The target is a TfoX N-terminal domain-containing protein from Paraburkholderia.

Target sequence: MDASRLEHSAALLVALRVAACRHDRIVERKVFGCPSFFVGQRMMACVYGEQIALKLPQLAVTALLETHGCTVFQPFGRRPMPRWLAFGADSPAFASLEDLFEESLSFVSELPTKE

Starting nanobody, numbered sequentially along the chain: EVQLVESGGGVVQPGGSLRLSCAASGFTLSNYNMHWVRQAPGKGPEWVSSIQPVGGNALYADSVKGRFTISRDNSKNTLYLQMNSLRPEDTALYYCARTFALDDDDGPEGVDFDYSSQGTLVTVSS

In silico complex, binder last:
Amino acid sequence: MDASRLEHSAALLVALRVAACRHDRIVERKVFGCPSFFVGQRMMACVYGEQIALKLPQLAVTALLETHGCTVFQPFGRRPMPRWLAFGADSPAFASLEDLFEESLSFVSELPTKE
Amino acid sequence: EVQLVESGGGVVQPGGSLRLSCAASGFTLSNYNMHWVRQAPGKGPEWVSSIQPVGGNALYADSVKGRFTISRDNSKNTLYLQMNSLRPEDTALYYCARTFALDDDDGPEGVDFDYSSQGTLVTVSS
């Protein structure tokens, strides 16, 4: 085991893979060692430590921040990523993971194509 | 396919120097914002440095300013990080990474990084 790497939850990764496997166009690869899921060239989801992070419309993130255990994703510690919601397995949001994953996929799929 | 392959990591004494290389394939490196990000043991990622496309404005985290230099050689499609005056707190896995040319969401520090290298360990210890 490489002790210098942050460990990422295997259980959360399985949960994201279950959601992702319904869609042939989603590609999994690591970014900074974090398991990450892409539609086209854009990341839509990842596992970071004991959290899932999902890219969602701003209004959805704002609404979901009222849910216990949901935060704005801050992998760099100080700079929040306002269109990214993060939560762990203990959050009620995790029970809705498949619905939130589909919302993320729909949202990211409609963002402008890179030119 | 896009790949970023690092080399140049290793063990070095405090005050020493290392040069990291990141060979890019599958894209033209000078068309993208390119970055160095590091991850100390048990910590989250920390942005280190970025270089803008063509014209090459460089940005640095305060913790490395004056000691580290990001550069690229477009003829070799390779990104570099020259690290001087190394300190024990510079010990980390170092990644090079790319963001979209159209960085319209959360900026270069966001999760819009679409590719990163495998990571190479730099250990600064006496």

All structures and binding outcomes here are computed predictions, and none comes from an experiment.

## Mutant 1

Is binding lost with the nanobody edit Ala101 to Pro? The alanine only grazes target Lys114.

Result: No, predicted binding is preserved. Proline makes no lasting contact, but there seems to be little to lose. The starting nanobody remains the working design.

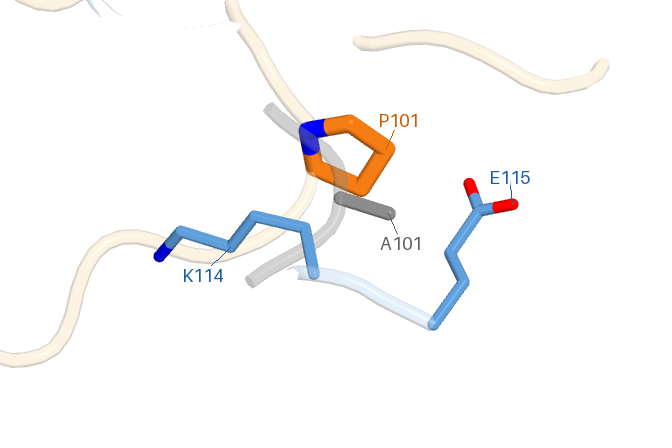
Ala101 to Pro, with the old side chain in gray, the new in orange, and target Lys114 and Glu115 in blue. The close-ups each come from a single predicted structure, whose polar contacts are dashed; only those that persist from model to model count as bonds in the text.

## Mutant 2

What is the verdict on Phe100 to Arg, Leu102 to Glu and Asp114 to Lys? Phe100 rests against target Gln41, Arg42 and Lys114, Leu102 brushes target Lys114 and Glu115, and Asp114 has a backbone hydrogen bond with target Arg29.

Result: Strongly detrimental in the prediction, so the edits are dropped. No reliable bound arrangement emerges. The two added positive charges may be repelled by the target's arginines and lysine.

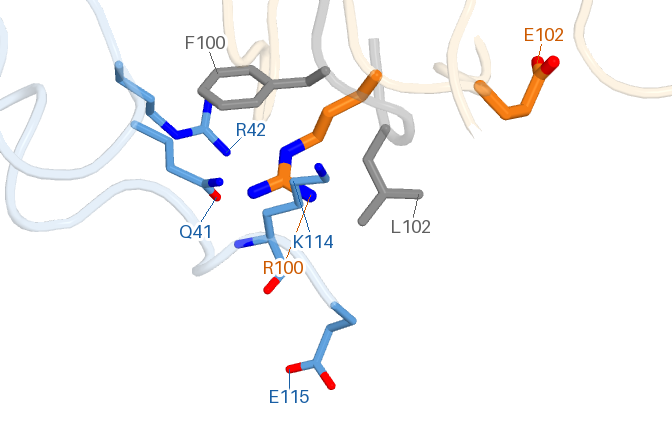
Phe100 to Arg and Leu102 to Glu, overlaid on the earlier pose beside target Gln41, Arg42, Lys114 and Glu115.

## Mutant 3

How do Arg98 to Glu, Leu102 to Thr and Tyr115 to Phe change binding? Arg98 skims target Gln41, Leu102 skims target Lys114 and Glu115, and Tyr115 lies against target Arg29.

Result: They severely erode predicted binding and are discarded. The nanobody cannot be placed with confidence, so contacts cannot show which edit is responsible.

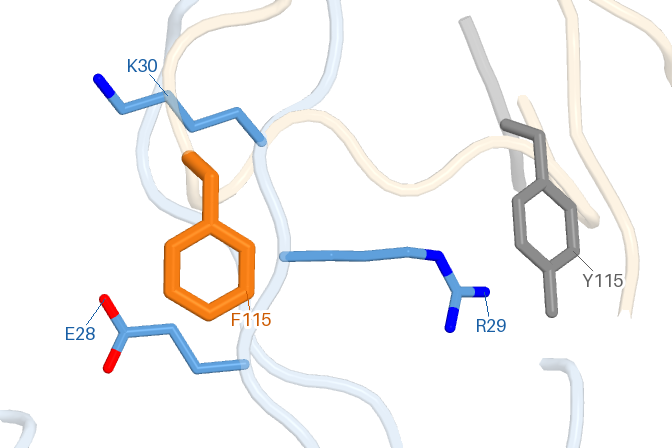
Tyr115 to Phe, overlaid on the earlier pose near target Arg29.

## Mutant 4

Would Asp112 to Glu with Phe113 to Tyr give a better binder? Asp112 forms a salt bridge with target Lys55, and Phe113 sits against target Phe32 and Phe76.

Result: Yes, a better binder is predicted, and this becomes the working design. Glu112 keeps the bridge, packs against target Lys55 and Trp84, and hydrogen-bonds to that tryptophan. Tyr113 retains only target Phe32, and binder Tyr95 loses a hydrogen bond to target Arg5. Glutamate's extra reach plausibly helps, though this mutant does not separate the edits.

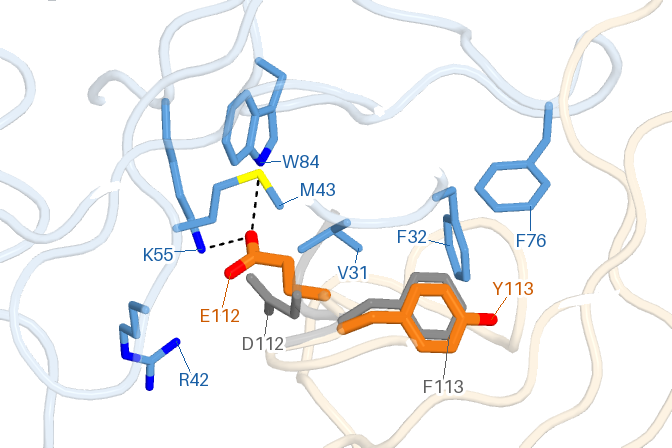
Asp112 to Glu and Phe113 to Tyr among target Phe32, Lys55, Phe76 and Trp84.

## Mutant 5

Do Ala101 to Gln and Tyr113 to Ile improve recognition of the target? Ala101 just reaches target Glu115, while Tyr113 leans on target Phe32.

Result: No, modelled recognition worsens, and neither edit is kept. Gln101 grazes target Lys114 and Glu115, and Ile113 meets target Val31 and Phe32. Binder Phe100 gains contact with target Arg42, but binder Pro45 leaves target Pro75 and Glu112 loses its bond to target Trp84. Branched isoleucine may seat the loop less well than a flat ring.

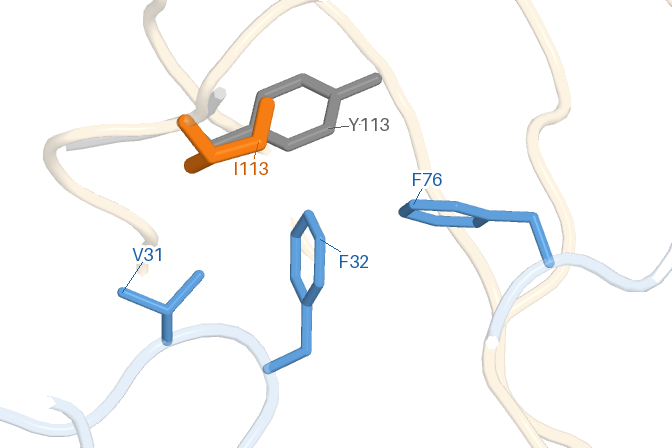
Tyr113 to Ile beside target Val31, Phe32 and Phe76.

## Mutant 6

Is binding lost with Asp105 to Trp? The aspartate forms salt bridges with target Lys55 and Arg83.

Result: No, computed binding holds, and the working design is unchanged. Tryptophan finds no stable partner. New contacts may offset the lost bridges: binder Val37 meets target Phe76, while binder Tyr95 and Tyr115 hydrogen-bond to target Arg5 and Arg29, respectively.

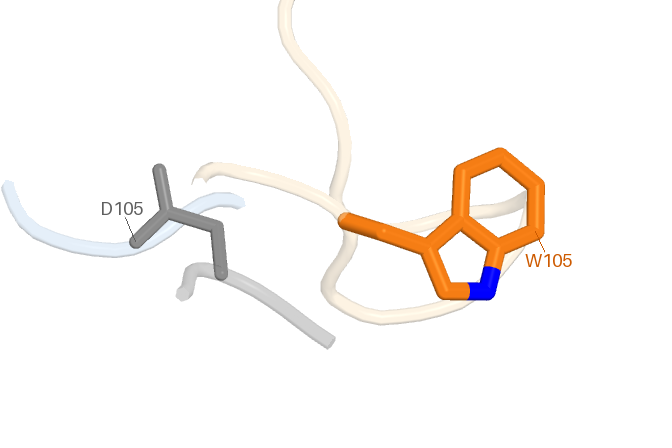
Asp105 to Trp, with the old binder overlaid on the new pose and no target residue close enough to draw.

## Mutant 7

What is the verdict on Asp105 to Ala, Asp106 to Tyr and Glu109 to Asp? Asp105 pairs with target Lys55 and Arg83, Asp106 pairs with target Arg79, and Glu109 rests on that same Arg79.

Result: Neutral for predicted binding, and the edits are not adopted. Ala105 and Tyr106 make no persistent contacts, while Asp109 lies against target Phe76 and Arg78. The lost bridges may be worth little, as is common when water competes for exposed charges.

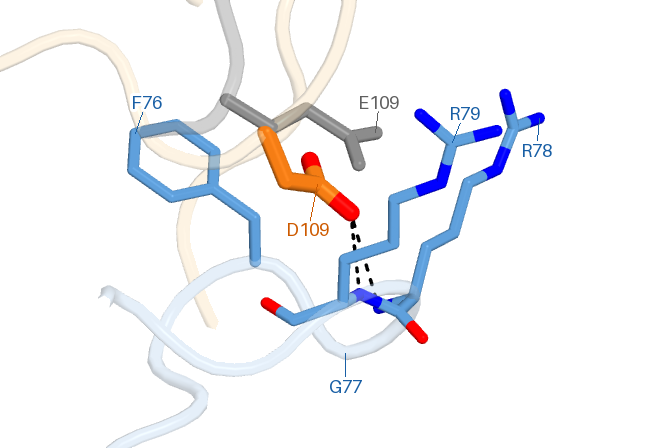
Glu109 to Asp near target Phe76, Arg78 and Arg79.

## Mutant 8

How do Asp114 to Arg and Tyr115 to Trp change binding? Both old residues engage target Arg29, the aspartate through a backbone hydrogen bond and the tyrosine through packing.

Result: They sharply erode computed binding and are set aside. No dependable pose is found. Repulsion from target Arg29 would also fit mutant 2, which puts lysine at binder position 114, but tryptophan's bulk could contribute too.

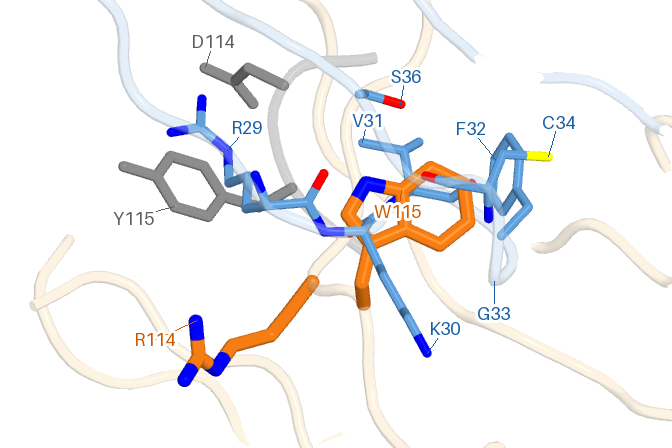
Asp114 to Arg and Tyr115 to Trp, overlaid on the earlier pose near target Arg29, Val31 and Phe32.

## Mutant 9

Would Glu109 to Val give a better binder? The glutamate lies against target Arg79.

Result: No, a worse binder is expected, so glutamate stays. Valine settles against target Phe76 instead. That hydrophobic contact probably fails to repay the loss of negative charge beside an arginine-rich loop.

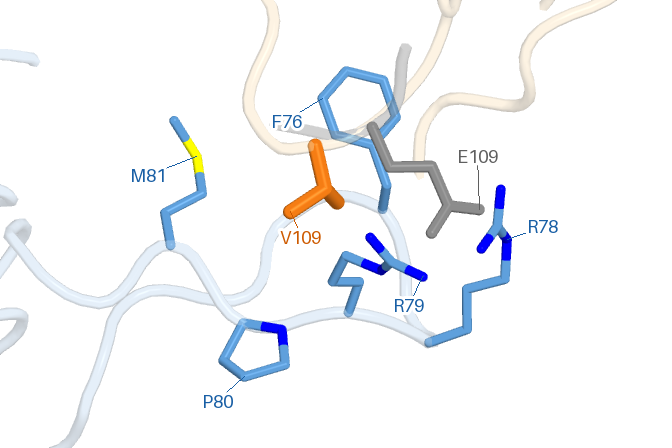
Glu109 to Val beside target Phe76, Arg78 and Arg79.

## Mutant 10

Does Phe100 to His improve recognition? The phenylalanine contacts target Gln41 and Lys114.

Result: No, predicted recognition is essentially unaffected, and phenylalanine stays. Histidine keeps both contacts, although binder Asp105 loses its bridge to target Arg83. A smaller, more polar ring apparently serves equally well against these polar neighbors.

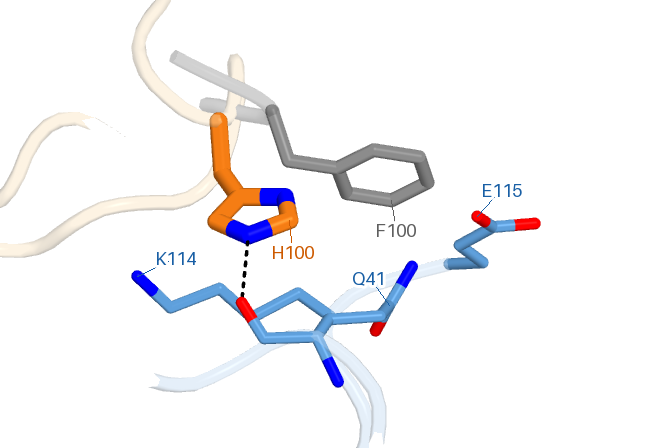
Phe100 to His with target Gln41, Lys114 and Glu115.

## Mutant 11

Is binding lost with Asp105 to Glu? The aspartate bridges to target Lys55 and Arg83.

Result: No, predicted binding improves, and the edit joins the working design. Glu105 keeps only the bridge to target Arg83, which binder Asp103 now also pairs with. Binder Ala101 packs against target Lys114, and binder Tyr115 hydrogen-bonds to target Arg29. Since mutants 6 and 7 tolerate removing this acid, the gain may come from the surrounding loop settling differently.

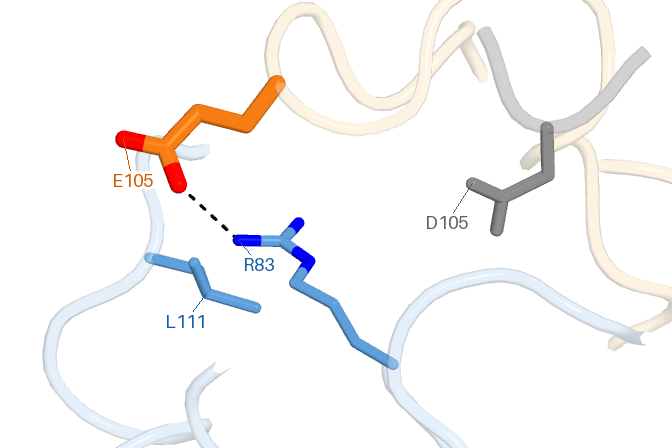
Asp105 to Glu near target Arg83 and Leu111, with the old binder overlaid on the new pose.

## Mutant 12

What is the verdict on Phe100 to Ser, Asp106 to Glu and Tyr113 to Ile? Phe100 touches target Gln41, Asp106 bridges to target Lys55 and Arg83 while resting on Pro82, and Tyr113 contacts target Phe32 and Phe76.

Result: Highly detrimental to modelled binding, so none is kept. Ser100 touches target Lys114, Glu106 makes a backbone hydrogen bond with target Arg79, and Ile113 trades target Phe76 for Val31. The contacts just gained by binder Ala101 and Asp103 disappear. Losing two rings is a plausible cause, and isoleucine also accompanies the decline in mutant 5.

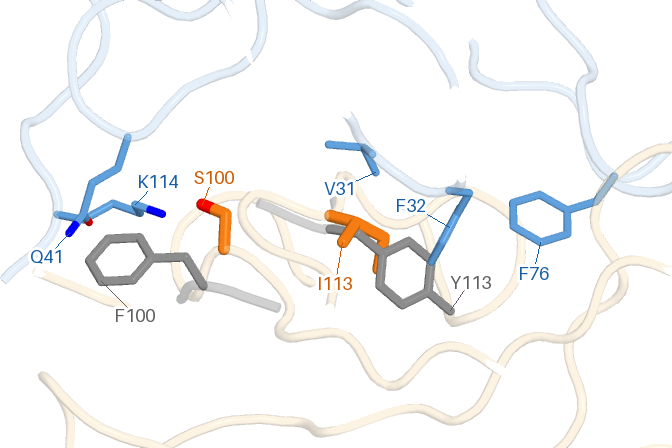
Phe100 to Ser and Tyr113 to Ile with target Val31, Phe32, Gln41, Phe76 and Lys114.

## Mutant 13

How does Asn31 to Ser change binding? The asparagine has no regular partner on the target.

Result: It leaves predicted binding about as is and is not retained. Serine finds no partner either, suggesting that this position lies outside the interface.

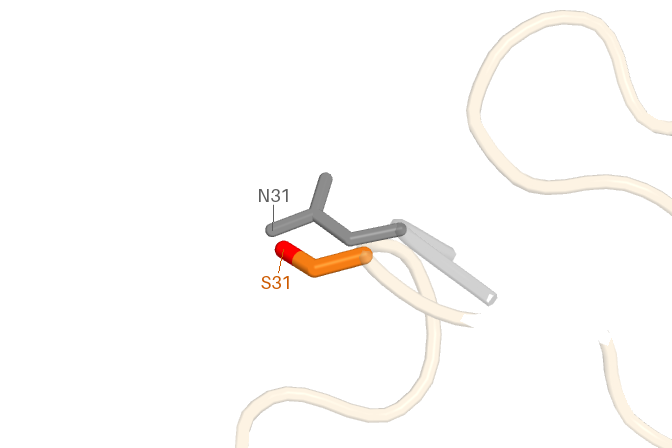
Asn31 to Ser, with no target residue near enough to show.

## Mutant 14

Would Asn57 to Thr, Ala101 to Pro and Glu109 to Asp give a better binder? Asn57 has no sustained contact, Ala101 touches target Lys114, and Glu109 both packs and forms a salt bridge with target Arg79.

Result: Yes, the prediction is a better binder, and all three enter the working design. Thr57 remains unengaged, Pro101 meets target Glu115, and Asp109 bridges to target Arg42, Lys55 and Arg83. Binder Asp103 switches from target Arg83 to Lys114, while binder Glu105 and Asp106 lose bridges to target Arg83 and Lys55, respectively. Pro101 and Asp109 each appear in an earlier neutral mutant, so the benefit may depend on their combination or surroundings.

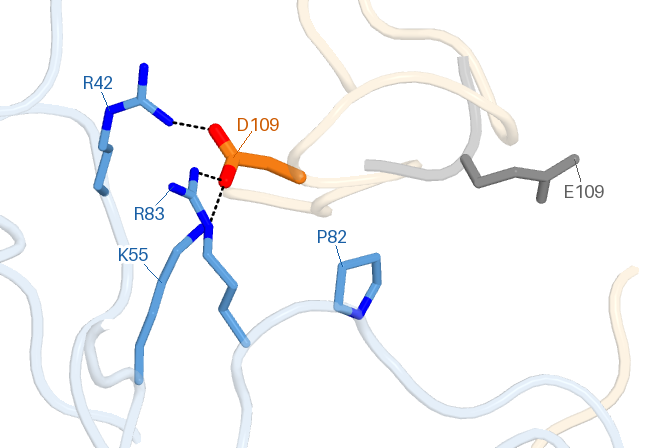
Glu109 to Asp among target Arg42, Lys55 and Arg83, with the old binder overlaid on the new pose.

## Mutant 15

Does Asp103 to Trp improve recognition? The aspartate forms a salt bridge with target Lys114.

Result: No, computed recognition worsens greatly, and aspartate stays. Tryptophan holds no contact, although binder Asp104 gains a bridge to target Arg42. The lost charge pair probably matters, and the bulky ring may also disturb the loop.

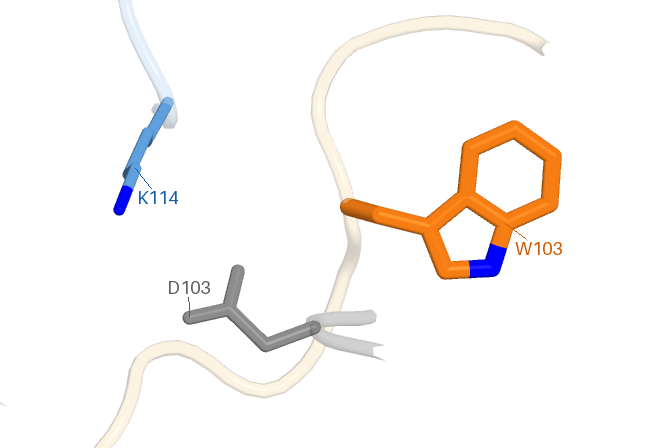
Asp103 to Trp beside target Lys114.

## Mutant 16

Is binding lost with Glu112 to Asp? The glutamate bridges to target Arg42, Lys55 and Lys114 and hydrogen-bonds to target Trp84.

Result: Yes, predicted binding declines steeply, so glutamate stays. Aspartate only grazes target Lys55, and the nanobody shifts. Binder Asp109 loses target Lys55 and Arg83, while binder Asp104 pairs with target Arg42 and Lys55, and Pro101 touches target Lys114. With charge unchanged, the likely cause is a side chain one carbon too short.

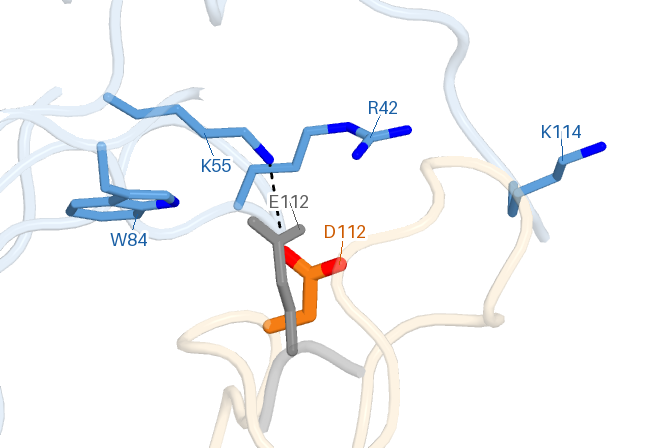
Glu112 to Asp among target Arg42, Lys55, Trp84 and Lys114.

## Mutant 17

What is the verdict on Glu105 to Gln, Tyr113 to Gly and Tyr115 to Phe? Glu105 packs and pairs with target Arg79, Tyr113 contacts target Phe32 and Phe76, and Tyr115 rests on target Arg29.

Result: Severely detrimental to predicted binding, and the working design stands. No trustworthy pose is available to explain why. Glycine removes an aromatic contact, but Phe115 also appears in the large decline of mutant 3, so the cause remains open.

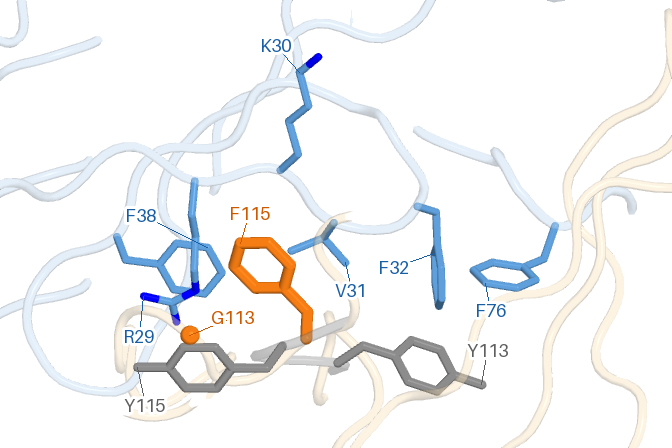
Tyr113 to Gly and Tyr115 to Phe, overlaid on the earlier pose near target Arg29, Phe32 and Phe76.

## What the predictions favor

The best design is mutant 14, predicted to bind far better than the start, with a confidently modelled interface. It carries Asn57 to Thr, Ala101 to Pro, Asp105 to Glu, Glu109 to Asp, Asp112 to Glu and Phe113 to Tyr.

Final sequence: EVQLVESGGGVVQPGGSLRLSCAASGFTLSNYNMHWVRQAPGKGPEWVSSIQPVGGTALYADSVKGRFTISRDNSKNTLYLQMNSLRPEDTALYYCARTFPLDDEDGPDGVEYDYSSQGTLVTVSS

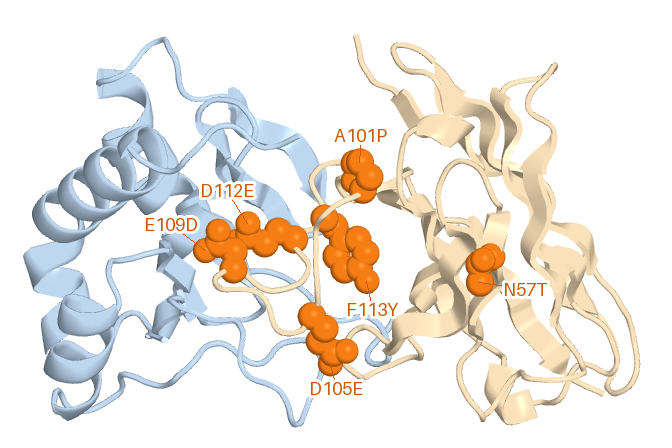
The final complex, with the target pale blue, the binder pale orange and side chains changed from the start as orange spheres.

The predictions favor an acidic binder loop facing target Arg42, Lys55, Arg79, Arg83 and Lys114. The clearest preferences on the binder are Glu112, apparently for its reach, and Asp103. Position 109 does better with an acid than with valine, and 105 benefits from glutamate although its original aspartate is dispensable.

They also favor packing around target Phe32, supplied by binder Tyr113 and the untested Val37, Tyr95, Ala97 and Ser116. Phenylalanine or histidine serves at binder position 100, while binder Asp114 and Tyr115 hold target Arg29.

The predictions argue against shortening binder Glu112 or replacing Asp103 with tryptophan. On evidence from combined edits only, they also disfavor positive charge at binder positions 100 and 114, removing the ring at 113, and replacing Tyr115.